The target is a non-specific serine/threonine protein kinase from Actinomycetota.

Target sequence: MGIHAGTTLAGRYVLRSLLAVGGMGEVWRGTDAELDREIAIKVLKDGAMENDTFLKRFRNEAKNAAGLVHSNIAQVFDFGDHDGTPYIVMELVEGEPLSTILERERTLDEARLVTIMRHTCRGLAVAHEAGIMHRDVKPGNLLVQEGDLVKITDFGVSRGTDQTTLTATGMVMGTAQYLAPELALGKPATAASDLYALGIIAFEAVVGKRPFTAASAVDIAIAQVNEPVPPLPAGVSPELHALILQLLDKNPRRRPASALELDRILAELTLTDRDGGAQAPVDLSQPAQPPRRAMPPSIAPREYRPRPDVEHRRPRPR

Starting binder: DDDDDDDKDPGEELEELVKKFFPDGNVTYEELKEKMREYYGDDIDDDQLDFLTQIVLRLYRRRRR

Predicted structure:
Amino acid sequence: MGIHAGTTLAGRYVLRSLLAVGGMGEVWRGTDAELDREIAIKVLKDGAMENDTFLKRFRNEAKNAAGLVHSNIAQVFDFGDHDGTPYIVMELVEGEPLSTILERERTLDEARLVTIMRHTCRGLAVAHEAGIMHRDVKPGNLLVQEGDLVKITDFGVSRGTDQTTLTATGMVMGTAQYLAPELALGKPATAASDLYALGIIAFEAVVGKRPFTAASAVDIAIAQVNEPVPPLPAGVSPELHALILQLLDKNPRRRPASALELDRILAELTLTDRDGGAQAPVDLSQPAQPPRRAMPPSIAPREYRPRPDVEHRRPRPR
Amino acid sequence: DDDDDDDKDPGEELEELVKKFFPDGNVTYEELKEKMREYYGDDIDDDQLDFLTQIVLRLYRRRRR
């Protein structure tokens, strides 16, 4: 309608190309003409503006992320309204969602998984310190860049620690497959709830599938509460195995106490290579594997994404 | 006894909560939904209230056996 390639928002932000389309909106690659840099622009679609849930989620993303500045959080730069269409200007994250990586590769090697988890913990720690729980941690919201640097996005479900607003808006539920048992029962989100979702991601990355699946979101949520964690493969490093089970403990008090503690545990893990030898703990100052060059990040449903032109430009290490 | 709430798993907490509101253990979906709405107030989204009510009722019935 009024939003297309070449549109200029606030006389400053120029839309260049569409990156993603979802049920609530569009994500565009654009240019900040004043700072001469590339940006991502999230625009709420006309139909979604009439949906109270989508509008609330869009506004919450801007509010929740506005004060969060960290290398592992996709930064919000600005927000506004263009002829009645709300938009958010944010950091353009060169990389791809972890969900896309997992769909393609099915599993991750353990050192790579630990690197991704540690970056995620560092971003979550900043949010949690500000009183903001993400509540929808999942592979689709983790944008993986060169060197397996992670940027967390989509704080639209997240809330502060004041639970009255959280229960009152009906935005209690994240994605059922990553939903902590206490959230399935309507209890307030805590840091431990976000860590449970990381446990589901870790299980998925080492097994190749999520631990709890069913025909409906309700049945999946029930399984989060009632069903034991299925066995992990025999080749998983013993310390990582134990950590995944701890993260998936039904009782949130038995999980690691904080994202910072989880980061410390991950830093000290001994991983077993395929020959059974111990590997050095993961060092975040160096990449675990060469970065993947793919399409720009998506924070919309994955059924639409740009082509991965950047992987053709990556030289082989020598 | 209230000090033990932090050590219980969510299923145990659920069973205690439902028994508090429905001592006979006989609860219908609509009765539970009404209590859940009273508990969460008028601000809860009807779709989310239905989702939570379905979860709580089915978990309670499965654990009561």

All structures and effects described here come from computation, not from experiment.

What does K8L/R63M do to the starting binder, our first reference? Predicted affinity stays about the same, so the reference stands. Loop position 8 only grazes the target's N251 with either side chain. In helix 3, methionine gives up the hydrogen bond from R63 to target N226. The pose shifts and binder D9 gains a salt bridge with target R254, which may offset that loss.

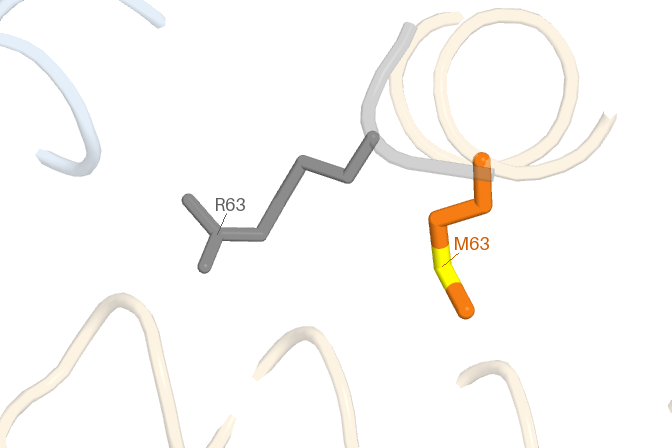
R63M, with the old side chain in gray and the new in orange; target residues, blue in other close-ups, are too distant to be drawn. Here and below, any dashes link polar atoms that lie close in one sampled model; the discussion ignores those that don't recur across predictions.

Does acidic side-chain length matter in D7E/E13D? The modelled interaction is essentially unchanged, and neither substitution is kept. The binder shifts, losing the backbone hydrogen bond from position 7 to target N251 and the salt bridge from position 13 to target K187. Its D6 salt bridge and R63 hydrogen bond also go. The contacts do not explain why this costs so little.

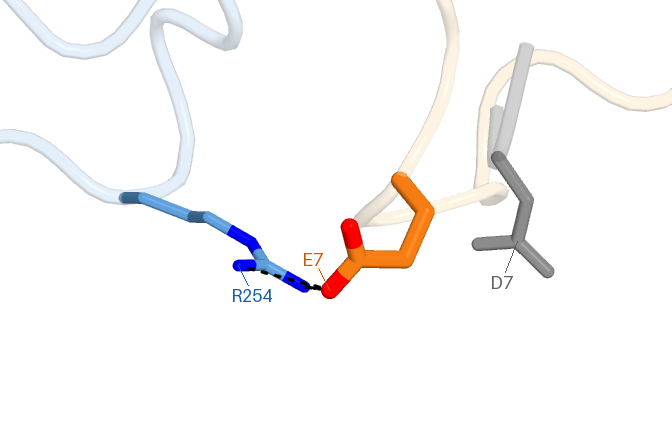
D7E beside target R254, with the old binder laid onto the new pose.

How does the binder respond to P10M/Q54Y? Predicted affinity is lower, and the pair is dropped. In the reference, P10 in helix 1 rests against the target's P181, E182, L185 and K250, while Q54 in helix 3 meets target V218. The new design cannot be placed reliably, so its contacts are unknown. Losing proline's rigid ring or adding a bulky tyrosine could each spoil the fit.

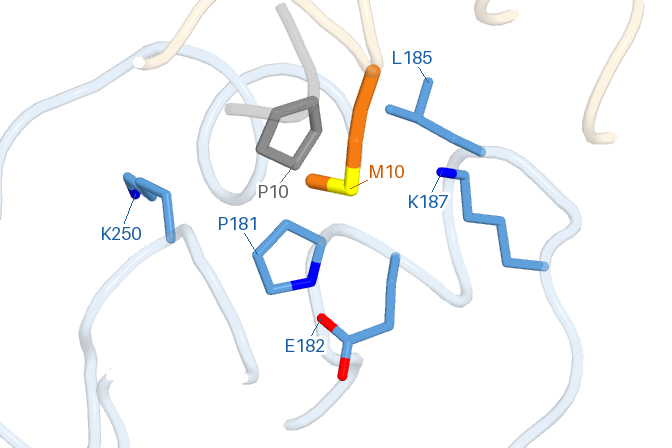
P10M with target P181, E182, L185, K187 and K250.

What comes of D6P/L52T? The modelled interaction gets stronger, and this design becomes the reference. P6 loses aspartate's salt bridge with target R253 but still lies against that residue, and its backbone hydrogen-bonds to target N251. As the pose shifts, binder D7 and K8 add backbone hydrogen bonds to target R254 and N251, respectively. In helix 3, L52 leaned on target G186, whereas the smaller, polar T52 touches L185 and hydrogen-bonds to the backbone of A184. Proline may steady the loop and threonine may seat the helix better, but their contributions cannot be separated.

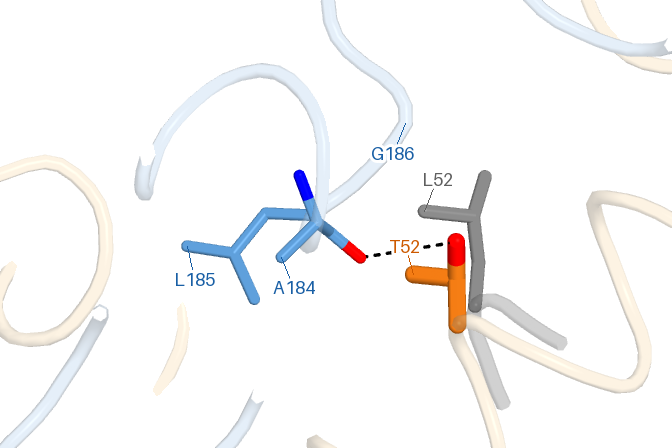
L52T near target A184, L185 and G186, with the old binder laid onto the new pose.

What about two conservative substitutions in helix 3, I55V/R58K? Predicted affinity is higher, and both pass into the reference. I55 touched the target's A184, A221 and I222, while the shorter valine settles against V218. K58 lets go of V218 but keeps arginine's salt bridge with target D219 and its contact with I222. Slimmer side chains may fit this largely hydrophobic target helix better, though neither is tested alone.

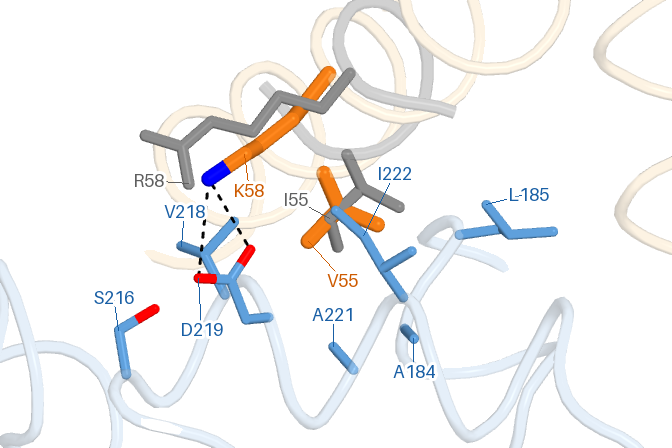
I55V/R58K among target residues including V218, D219, A221 and I222.

How do the prolines of D3P/D47P fare? They leave predicted affinity much as it was and are not retained. Neither aspartate had a lasting partner on the target. P3, in the opening loop, has none either, and P47 in helix 3 reaches target T167 without evident benefit.

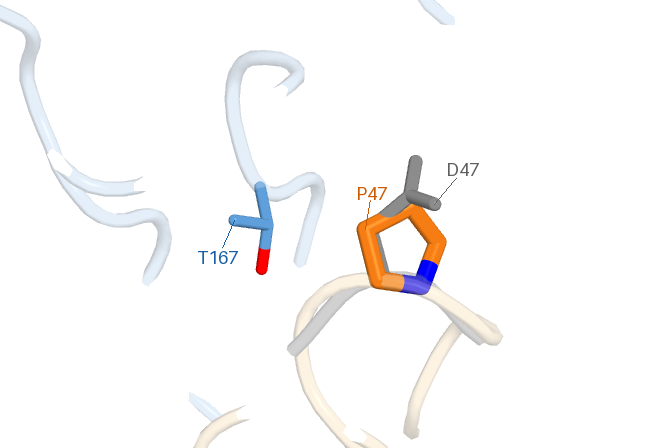
D47P next to target T167, with the old binder laid onto the new pose.

What if E13Q/Q48E moves a negative charge from helix 1 to helix 3? The modelled interaction holds level, so the reference stays. Position 13 trades its salt bridge with target K187 for a hydrogen bond. Q48 only brushed the target, whereas E48 forms salt bridges with its R135 and R159. A gain at one site may cancel a loss at the other.

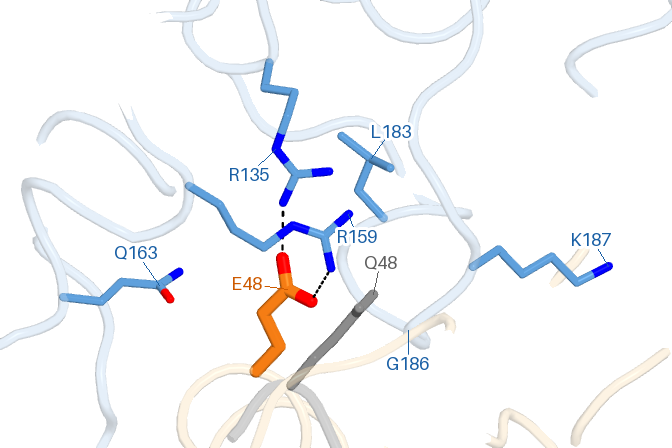
Q48E with target residues including R135, R159 and Q163.

And in another combination, D47P/Q48E? Predicted affinity again hardly moves, and the design is set aside. In a shifted pose, E48 pairs with target R159, while P47 skims target T169 and G170. Here a new salt bridge is not enough to improve the design, even with binder E13 in place.

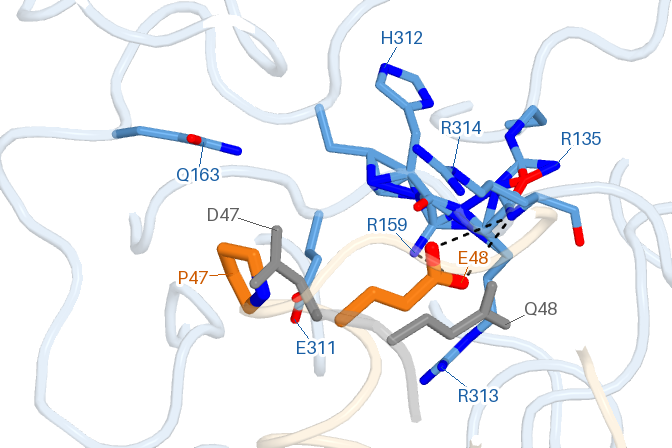
D47P/Q48E with target residues including R135, R159 and Q163.

What happens when Y40L/V56W takes an aromatic ring from helix 2 and adds one to helix 3? The modelled interaction is about as strong as before, leaving the reference in place. Y40 lay across target L185, G186 and K187 and hydrogen-bonded to the L185 backbone; leucine keeps only the G186 contact. W56 presses against L185, which valine scarcely reached, and bonds to its backbone, so it may take over tyrosine's role.

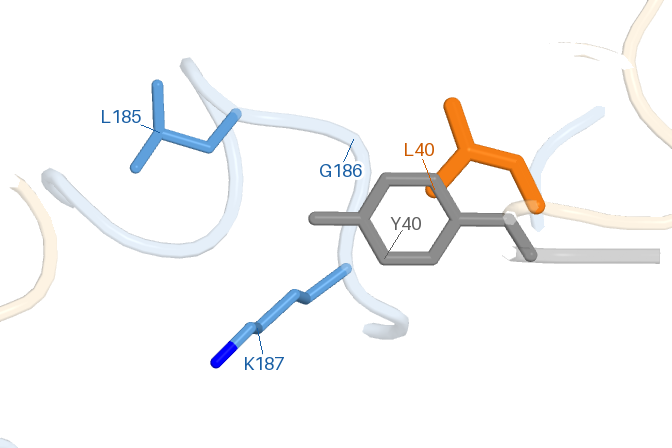
Y40L beside target L185, G186 and K187.

Where does L14Y/T52I lead? The modelled interaction gets weaker, and the pair is discarded. Position 14 in helix 1 still meets target L185, and position 52 still meets L185 and G186, but binder D7 loses its backbone hydrogen bond to target R254. Extra bulk around L185 might nudge the binder, although the local contacts do not reveal which substitution is responsible.

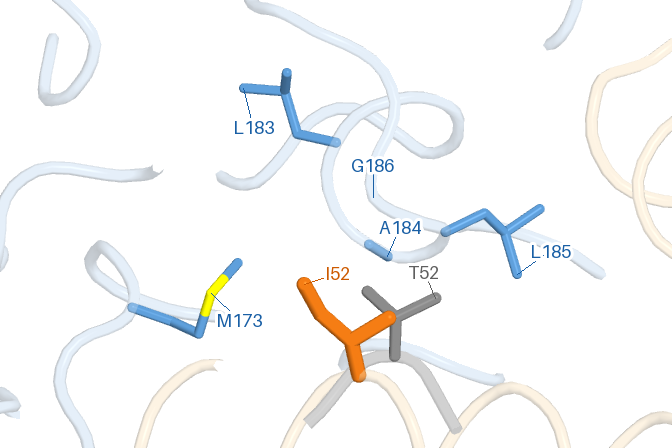
T52I with target M173 and L183 through G186.

What is the effect of Y40E/T52H? There is no appreciable change in predicted affinity, and the reference is kept. E40, like leucine earlier, touches only target G186 and loses the bond to L185. H52 leaves L185, stays on G186 and hydrogen-bonds to the target backbone at L183. Binder Y39 and V56 now contact target K187 and L185, respectively, perhaps covering for the missing tyrosine.

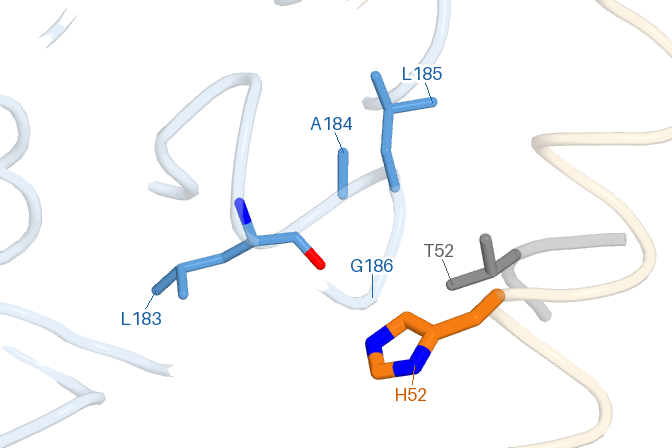
T52H alongside target L183, A184, L185 and G186.

How does E13D/K58V compare with the reference? Its predicted affinity is lower, so it goes no further. Two salt bridges vanish: D13 no longer holds target K187, and V58, though still against target I222, cannot pair with D219. E13D was tolerated in an earlier design, which makes the lost charge at 58 the likelier cause without proving it.

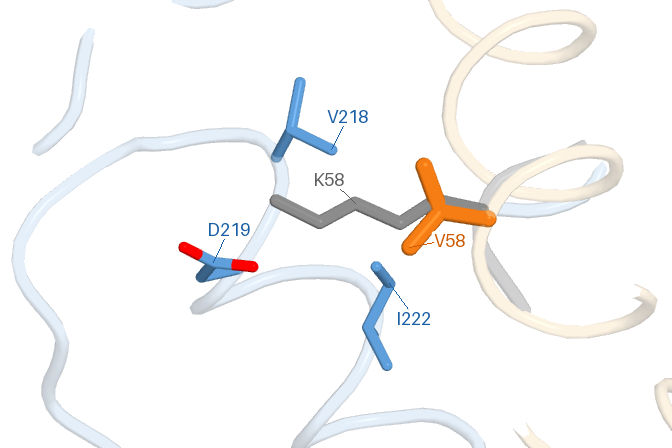
K58V facing target V218, D219 and I222.

What does L14M/Q48E bring? The modelled interaction gets much stronger, making this the new reference. M14 rests on target L185, as leucine did, and E48 replaces glutamine's glancing contacts with a salt bridge to target R159. Q48E brought no net gain in two earlier pairings, so flexible methionine may fit L185 better, or the two substitutions may work together. The contacts alone do not account for the size of the gain.

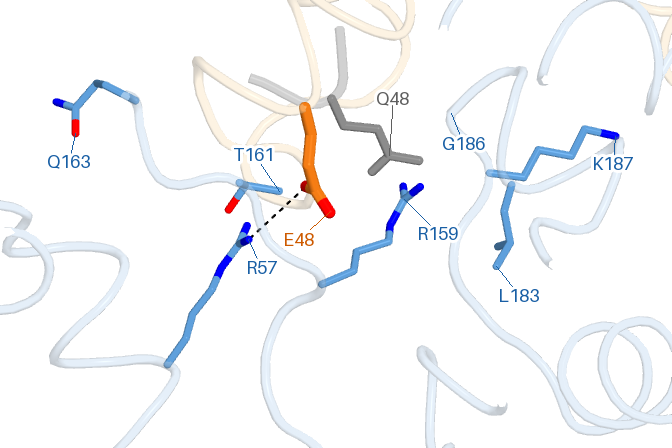
Q48E amid target residues including R57, R159, T161 and Q163.

Does I44L/D47P make a difference? Predicted affinity remains similar, and neither substitution is adopted. In the loop before helix 3, leucine grazes target G186 as isoleucine did, and also R159. Position 47 exchanges faint contacts with target T161 and Q163 for equally faint ones with T161 and T169. Both positions appear peripheral.

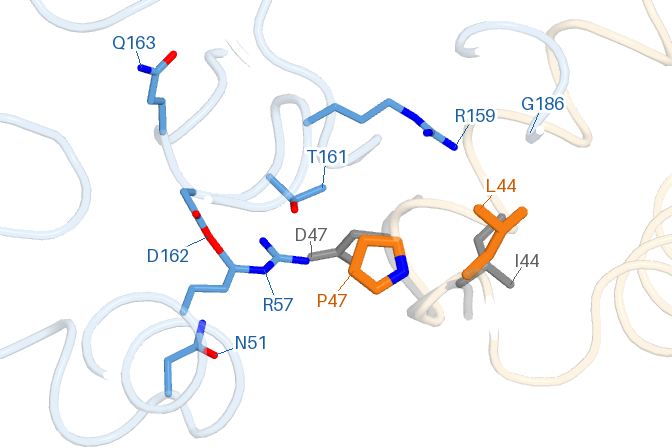
I44L/D47P with target residues including R159, T161, Q163 and G186.

The best design overall carries D6P/L14M/Q48E/L52T/I55V/R58K, with a confidently modelled interface and far higher predicted affinity than the start.

Final binder: DDDDDPDKDPGEEMEELVKKFFPDGNVTYEELKEKMREYYGDDIDDDELDFTTQVVLKLYRRRRR

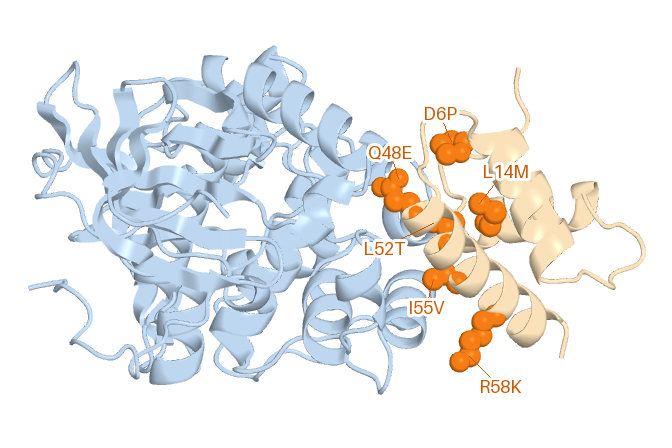
The whole final complex, with the target pale blue, the binder pale orange and side chains that differ from the start as orange spheres.

For this target, the predictions favor a binder that covers two hydrophobic patches and pairs charges around them. Binder M14, Y40 and T52 gather at target L185, offering a flexible nonpolar chain, a hydrogen-bond donor for the target backbone and a small polar residue. Binder F51 and a compact V55 cover target V218 and A221. Positive side chains at binder 58 and 62 meet target D219, and glutamate at 48, alongside M14, pairs with target R159. The opening loop, with proline at 6, makes backbone hydrogen bonds to target N251 and R254, while P10 sits against target E182 and K250.

The predictions disfavor the bulkier pairs P10M/Q54Y and L14Y/T52I, and the joint loss of salt bridges at binder 13 and 58. They show little to gain from the substitutions tried at peripheral positions 3, 44 and 47.